Nanobody variants against ferrous iron transport protein A

The target was ferrous iron transport protein A from Acetobacteraceae.

Target sequence: MRLTQLSVASHSVIDHIEPLGPDDVIARRLGELGFVPGEPVRMIAHGPLGGDPVAVEIGFTRFALRQAEADRVILRSDPGERLAAE

Starting nanobody, numbered sequentially rather than by an antibody scheme: EVQLLESGGGEVQPGGSLRLSCAASGFIISSHAMSWYRQAPGKQREWVSTILVYGSTIYAESVKGRFTISRDNAKNTLYLQMSSLRAEDTAVYYCAKHRYDDDYIVVLEDDGYWGQGTLVTVKP

The predicted pose of the binder on its target:
Amino acid sequence: MRLTQLSVASHSVIDHIEPLGPDDVIARRLGELGFVPGEPVRMIAHGPLGGDPVAVEIGFTRFALRQAEADRVILRSDPGERLAAE
Amino acid sequence: EVQLLESGGGEVQPGGSLRLSCAASGFIISSHAMSWYRQAPGKQREWVSTILVYGSTIYAESVKGRFTISRDNAKNTLYLQMSSLRAEDTAVYYCAKHRYDDDYIVVLEDDGYWGQGTLVTVKP
Repeated sequence: MRLTQLSVASHSVIDHIEPLGPDDVIARRLGELGFVPGEPVRMIAHGPLGGDPVAVEIGFTRFALRQAEADRVILRSDPGERLAAE
Repeated sequence: EVQLLESGGGEVQPGGSLRLSCAASGFIISSHAMSWYRQAPGKQREWVSTILVYGSTIYAESVKGRFTISRDNAKNTLYLQMSSLRAEDTAVYYCAKHRYDDDYIVVLEDDGYWGQGTLVTVKP
């Protein structure tokens, strides 16, 4: 599940960051800001059109991300459901 | 030098409207993400709204549908149009330029640049 799919007020746990390429500055910056495996994340707000941008919370810090940047963030899902689908 | 000057605050009745302005100098406002925050007496500073470089906007759920963030690039000025004001909207309102402004990720609680604020009082 991608971060952009999380409903407002819902929370999840980050599984990993999916870089677009080997030198993805944005992916690296997300990691530096606390978007790391095992970190709880909460959806705070969706933008008015198409849910772009989003606002999310990690710890005590909130971030505004465009949808493309938020799509780099992969959330953990129920292992039973995930395994069956692959 | 980055400077931000908020104005337009005042006292209003519940249900009233105000437009806040933030005159920016030392940078081009359209090249940066800009935000409004507010702080009521004795409370923590609260994020209100952000406008991204490309013009996309986002609002805290508590103000969504009542507040509108916008900017006038020719005047280098950020605005917050407030309507349907409630007593809980009473606060000092600050505009802010973010420290990390890479057009993609905005840290809403960063130690960016802030104005001195403008007081909005909504009577009970």

All structures and binding outcomes described here were predicted by a computer model, and none was measured.

Round 1. Y104N, in the binder's CDR3, raised predicted affinity. The tyrosine had rested against target I26, R66 and E69. Asparagine kept contact with E69, added a hydrogen bond to it, and formed a backbone-to-backbone hydrogen bond with R66. Removing the bulky ring may have let the main chains pair, apparently outweighing the loss of a salt bridge between binder D102 and target R29. The variant became the current lead.

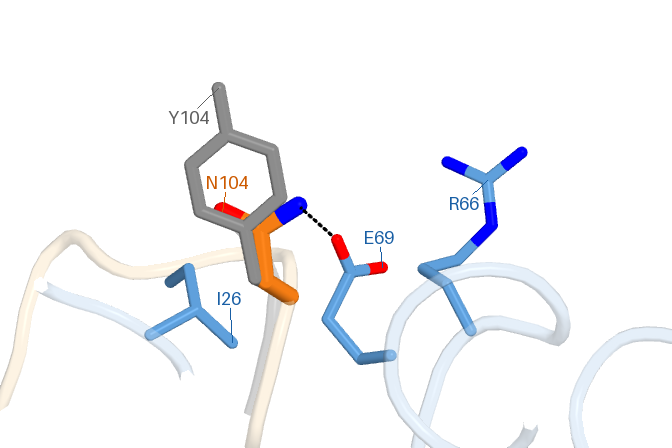
Y104N beside target I26, R66 and E69, with the old side chain in gray, the new one in orange and target residues in blue. Dashes in these pictures mark polar contacts in a single prediction; the text goes by what most predictions agree on, which may be fewer bonds.

Round 2. With N104V at the same position, the design was less likely to bind, by the model. Valine preserved the backbone bond to target R66 and lay against I26, R66 and E69, but its side chain could not hydrogen-bond to E69. Binder Y54 also took over from L52 in contacting target R66. The backbone bond alone therefore seemed insufficient to explain the advantage of asparagine, which stayed.

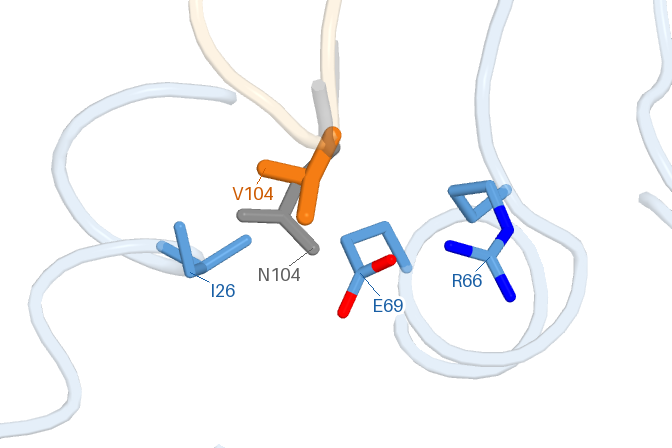
N104V with target I26, R66 and E69.

Round 3. Predicted affinity fell with I58V, in CDR2. Isoleucine had covered two stretches of the target, A45, H46 and G47 in one and P53, V54 and A55 in the other. Valine, one carbon smaller, reached only A45, G47 and P53. Thinner coverage of this largely nonpolar patch was a plausible cost in this background, and the current lead kept I58.

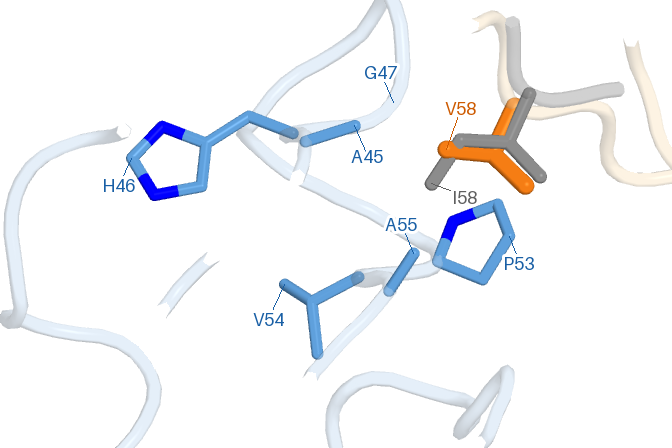
I58V against target A45, H46, G47, P53, V54 and A55.

Round 4. The CDR3 replacement V107T made binding far less likely, by the model. Valine had sat against target F63, between binder residues whose backbones bonded to the target strand. The threonine variant could not be placed reliably, so there were no new contacts to read. Because threonine nearly matches valine in shape, the probable difficulty was a hydroxyl where the aromatic neighbor favored a methyl group. V107 was retained.

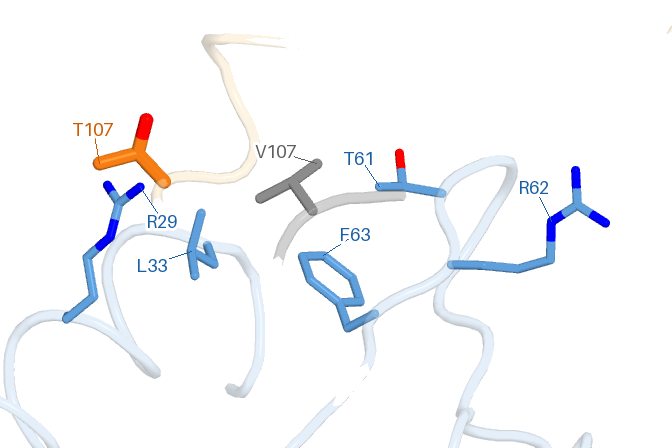
V107T laid onto the earlier design's pose, with target R29, L33, T61, R62 and F63.

Round 5. I58H, in CDR2, lowered predicted affinity sharply. Where isoleucine had spanned the target patch around A45 and P53, histidine left the model without a dependable arrangement of the complex. A flat, polar ring presumably suited those small residues less well than a branched hydrocarbon did, although no contacts were available to confirm this. The current lead was unchanged.

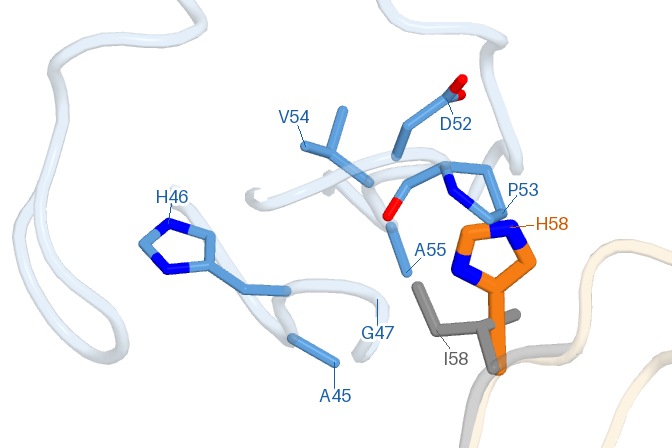
I58H overlaid on the earlier design's pose, with target A45 to G47 and D52 to A55.

Round 6. After N104F in CDR3, predicted affinity fell. Phenylalanine behaved much like the starting tyrosine: it leaned on target I26, R66 and E69, lacked asparagine's hydrogen bonds to R66 and E69, and brought back the salt bridge from binder D102 to target R29. Both aromatic residues thus appeared to hold the loop in a shape that prevented backbone pairing with R66. N104 remained.

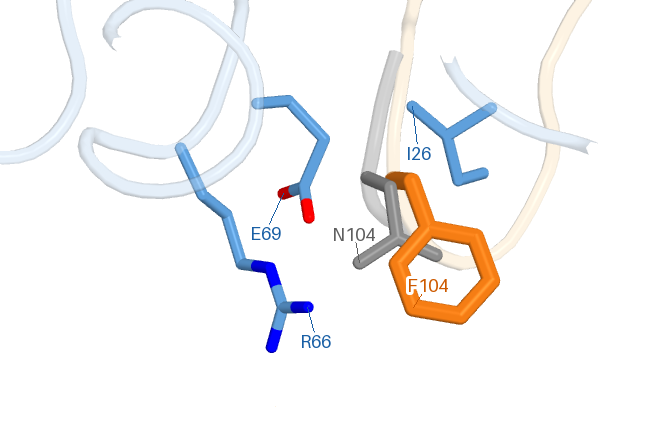
N104F near target I26, R66 and E69.

Round 7. Y100A, also in CDR3, left predicted affinity about the same. Tyrosine had only grazed target R29, and alanine made no lasting contact with the target. Binder L52 lost its contact with target R66, at no evident cost. The ring seemed to contribute little in this background, but removing it brought no benefit, and the current lead kept Y100.

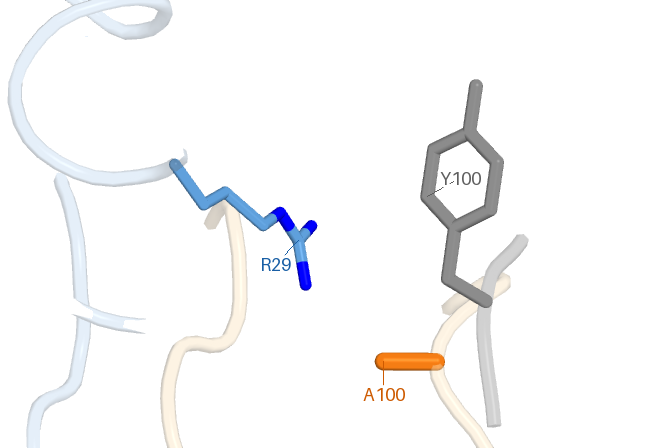
Y100A and target R29.

Round 8. With D103G in CDR3, the nanobody was more likely to bind, by the model. Aspartate had held no stable target contact, and glycine only brushed target R66, while binder Y54 gained contact with that arginine. These small changes did not fully explain the gain. Glycine may have eased the turn leading into binder N104, or removing a charge from an acidic stretch may have helped. The current lead now carried D103G+Y104N.

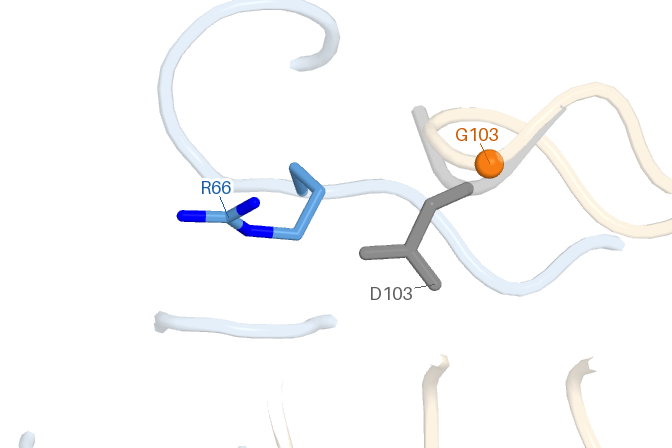
D103G next to target R66.

Round 9. Predicted affinity dropped steeply with L108E, farther along CDR3. Leucine had made a backbone hydrogen bond with target R62 and lain along R62, F63 and A64. The glutamate variant gave no trustworthy bound structure. Despite the nearby arginine, this position probably needed a nonpolar side chain, since burying a carboxylate against the strand would strip away its water. The replacement was dropped.

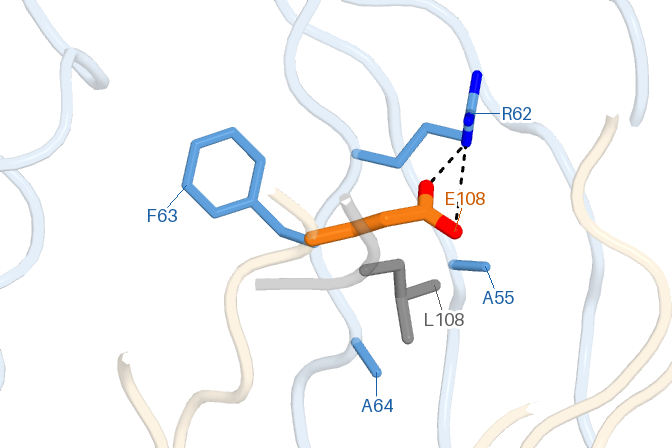
L108E with target A55, R62, F63 and A64.

Round 10. The CDR3 variant V106I was about as likely to bind as the current lead, by the model. Both residues formed the same backbone hydrogen bond with target A64, and isoleucine also pressed against that alanine. The added contact brought no clear benefit, suggesting that this position worked mainly through its main chain, which either beta-branched residue could support. Valine stayed.

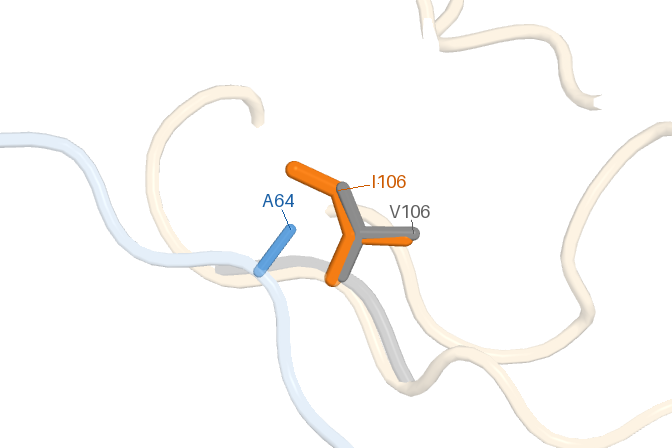
V106I beside target A64.

Round 11. I58S, in CDR2, caused a large fall in predicted affinity. Of the target patch that isoleucine had covered, serine touched only P53. Elsewhere, binder N104 gained contact with target I26 and a hydrogen bond to E69, while binder I105 lost contact with E69. Those shifts evidently did not compensate for leaving so much nonpolar surface uncovered by a short, polar side chain. I58 was kept.

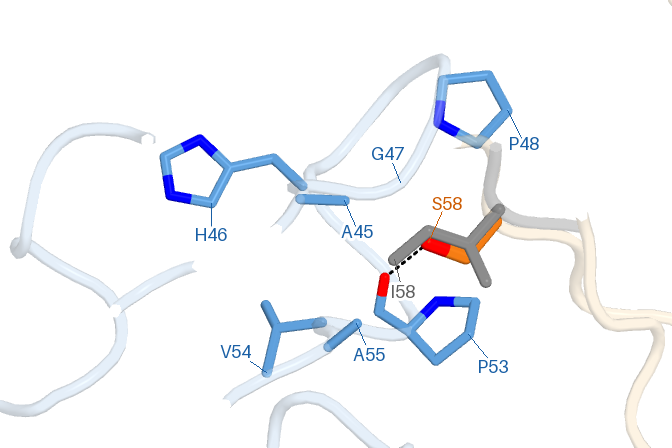
I58S with target A45 to P48 and P53 to A55.

Round 12. Predicted affinity rose with S56G, also in CDR2. Serine had rested on target P53, which glycine scarcely reached, but nearby binder Y54 gained hydrogen bonds to both the backbone and the side chain of target D52. Glycine's wider range of backbone angles may have let the loop present Y54 more favorably, making the benefit indirect. The current lead became S56G+D103G+Y104N.

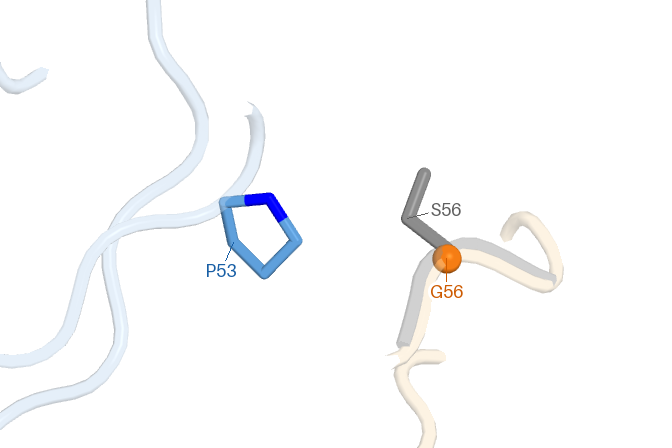
S56G near target P53.

Round 13. I58Q, in the same loop, made the design far less likely to bind, by the model. Glutamine hydrogen-bonded to the backbones of target H46 and P53, but of isoleucine's broad packing only that on A45 survived. Binder L52 also lost target R66, binder Y54 lost its bond to the target D52 backbone, and binder E61 lost target V8. New polar bonds appeared to be a poor exchange for a close nonpolar fit, and isoleucine remained.

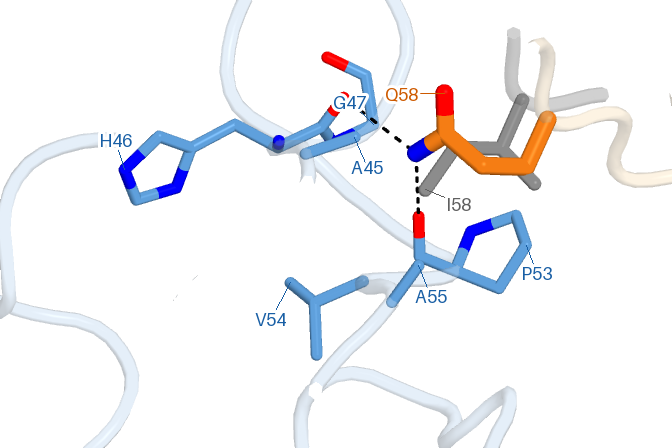
I58Q against target A45 to G47 and P53 to A55.

Round 14. I58V was tried again, now alongside both glycines, and predicted affinity held about level. As in round 3, valine kept target A45, G47 and P53 while giving up H46, V54 and A55. The contacts therefore did not explain why the same replacement was now tolerated. The difference presumably lay in the background, though the effects of S56G and D103G could not be separated. The current lead retained I58.

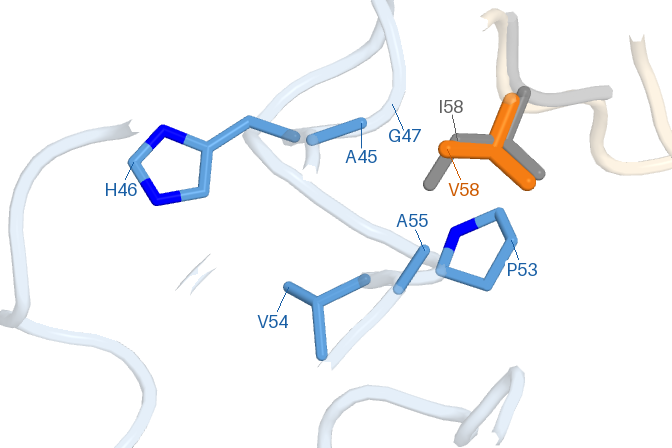
I58V with target A45, H46, G47, P53, V54 and A55.

Round 15. With D101I in CDR3, predicted affinity fell a long way. Neither residue made a persistent target contact, so direct contacts offered no explanation. Elsewhere, binder Y100 lost a hydrogen bond to target R29, which formed a salt bridge with binder D102 instead. In CDR2, L52 lost target R66 and Y54 lost its bond to the target D52 backbone. Aspartate may have supported the shape of CDR3 in a way that isoleucine could not. D101 stayed.

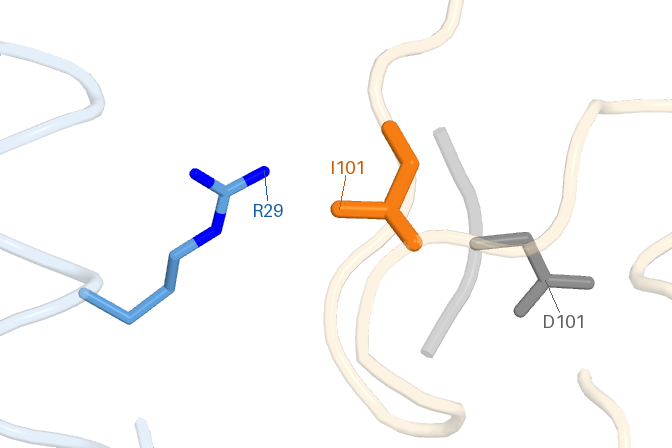
D101I and target R29.

Round 16. Binding was less likely, by the model, with V107A in CDR3. Alanine still touched target F63, but binder I105 lost target L33 and binder N104 lost target E69. In CDR2, L52 gained target A64 and L65, and Y54 traded its bond to the target D52 backbone for packing on that residue. The smaller side chain may have let the interface settle differently. The cost was milder than with threonine, suggesting that polarity mattered more than size here. V107 was kept.

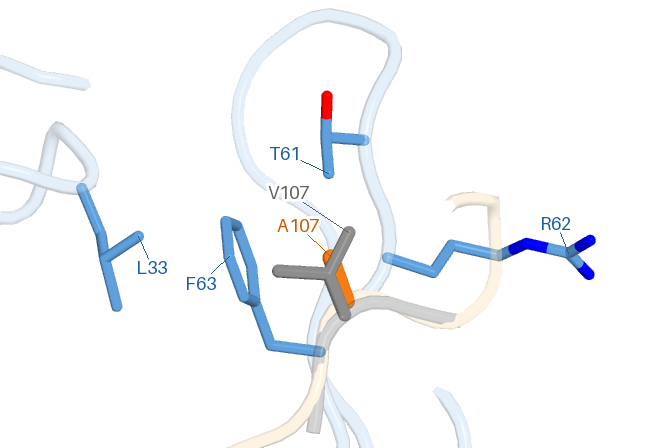
V107A with target L33, T61, R62 and F63.

Round 17. I105N, in CDR3, sent predicted affinity down sharply. Isoleucine had nestled among target L30, L33, L65 and E69, whereas asparagine kept only L65. Binder D102 gained packing and a salt bridge with target R29, and binder N104 gained a hydrogen bond to target E69. Meanwhile binder Y100 lost its bond to R29 and binder E109 lost target T61. A polar amide was probably a poor partner for the cluster of leucines, and the replacement was not kept.

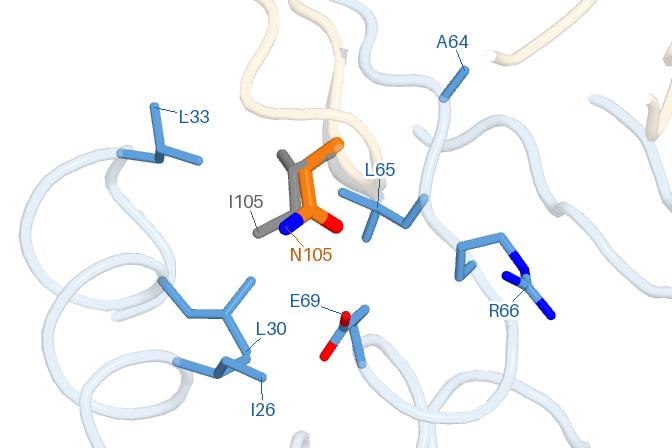
I105N among target I26, L30, L33, A64, L65, R66 and E69.

The best design in the series carried S56G+D103G+Y104N and was far more likely to bind than the starting nanobody, by the model, with a confidently predicted interface.

Final sequence: EVQLLESGGGEVQPGGSLRLSCAASGFIISSHAMSWYRQAPGKQREWVSTILVYGGTIYAESVKGRFTISRDNAKNTLYLQMSSLRAEDTAVYYCAKHRYDDGNIVVLEDDGYWGQGTLVTVKP

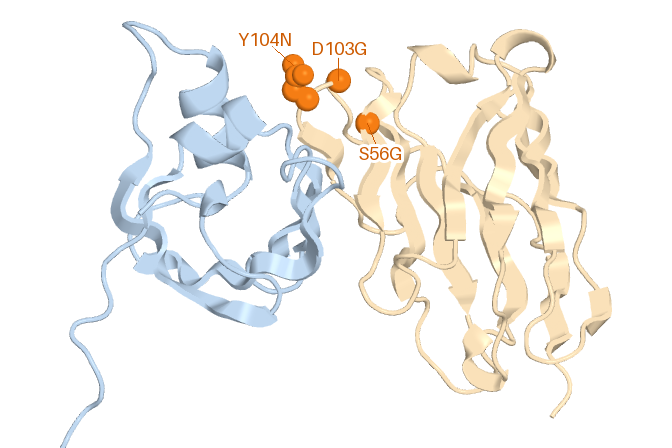
The whole final complex, with the target in pale blue, the binder in pale orange and side chains that differ from the start as orange spheres.

Against this target, the predictions favored a CDR3 whose backbone paired with the target's, joining binder N104, V106 and L108 to target R66, A64 and R62, respectively. Nonpolar side chains appeared to anchor that pairing: I105 among target L30, L33 and L65, V107 on target F63, and L108 along the strand. Binder E109 added a salt bridge to target R62, though it was never varied. Position 104 did best with asparagine, while 106 accepted valine or isoleucine.

In CDR2, the predictions favored isoleucine at 58 to cover the target patch around A45 and P53, with valine tolerated in only one background. They also preferred glycine at binder 56 and 103 and aspartate at 101, probably for loop shape, since these residues made little or no contact.

The changes to avoid, by the model, were polar or charged residues at binder 58, 105, 107 and 108, alanine at 107, an aromatic residue or valine at 104, and isoleucine at 101. The salt bridge from binder D102 to target R29 was dispensable, and added hydrogen bonds did not restore predicted affinity when the nonpolar fit at 58 or 105 was lost.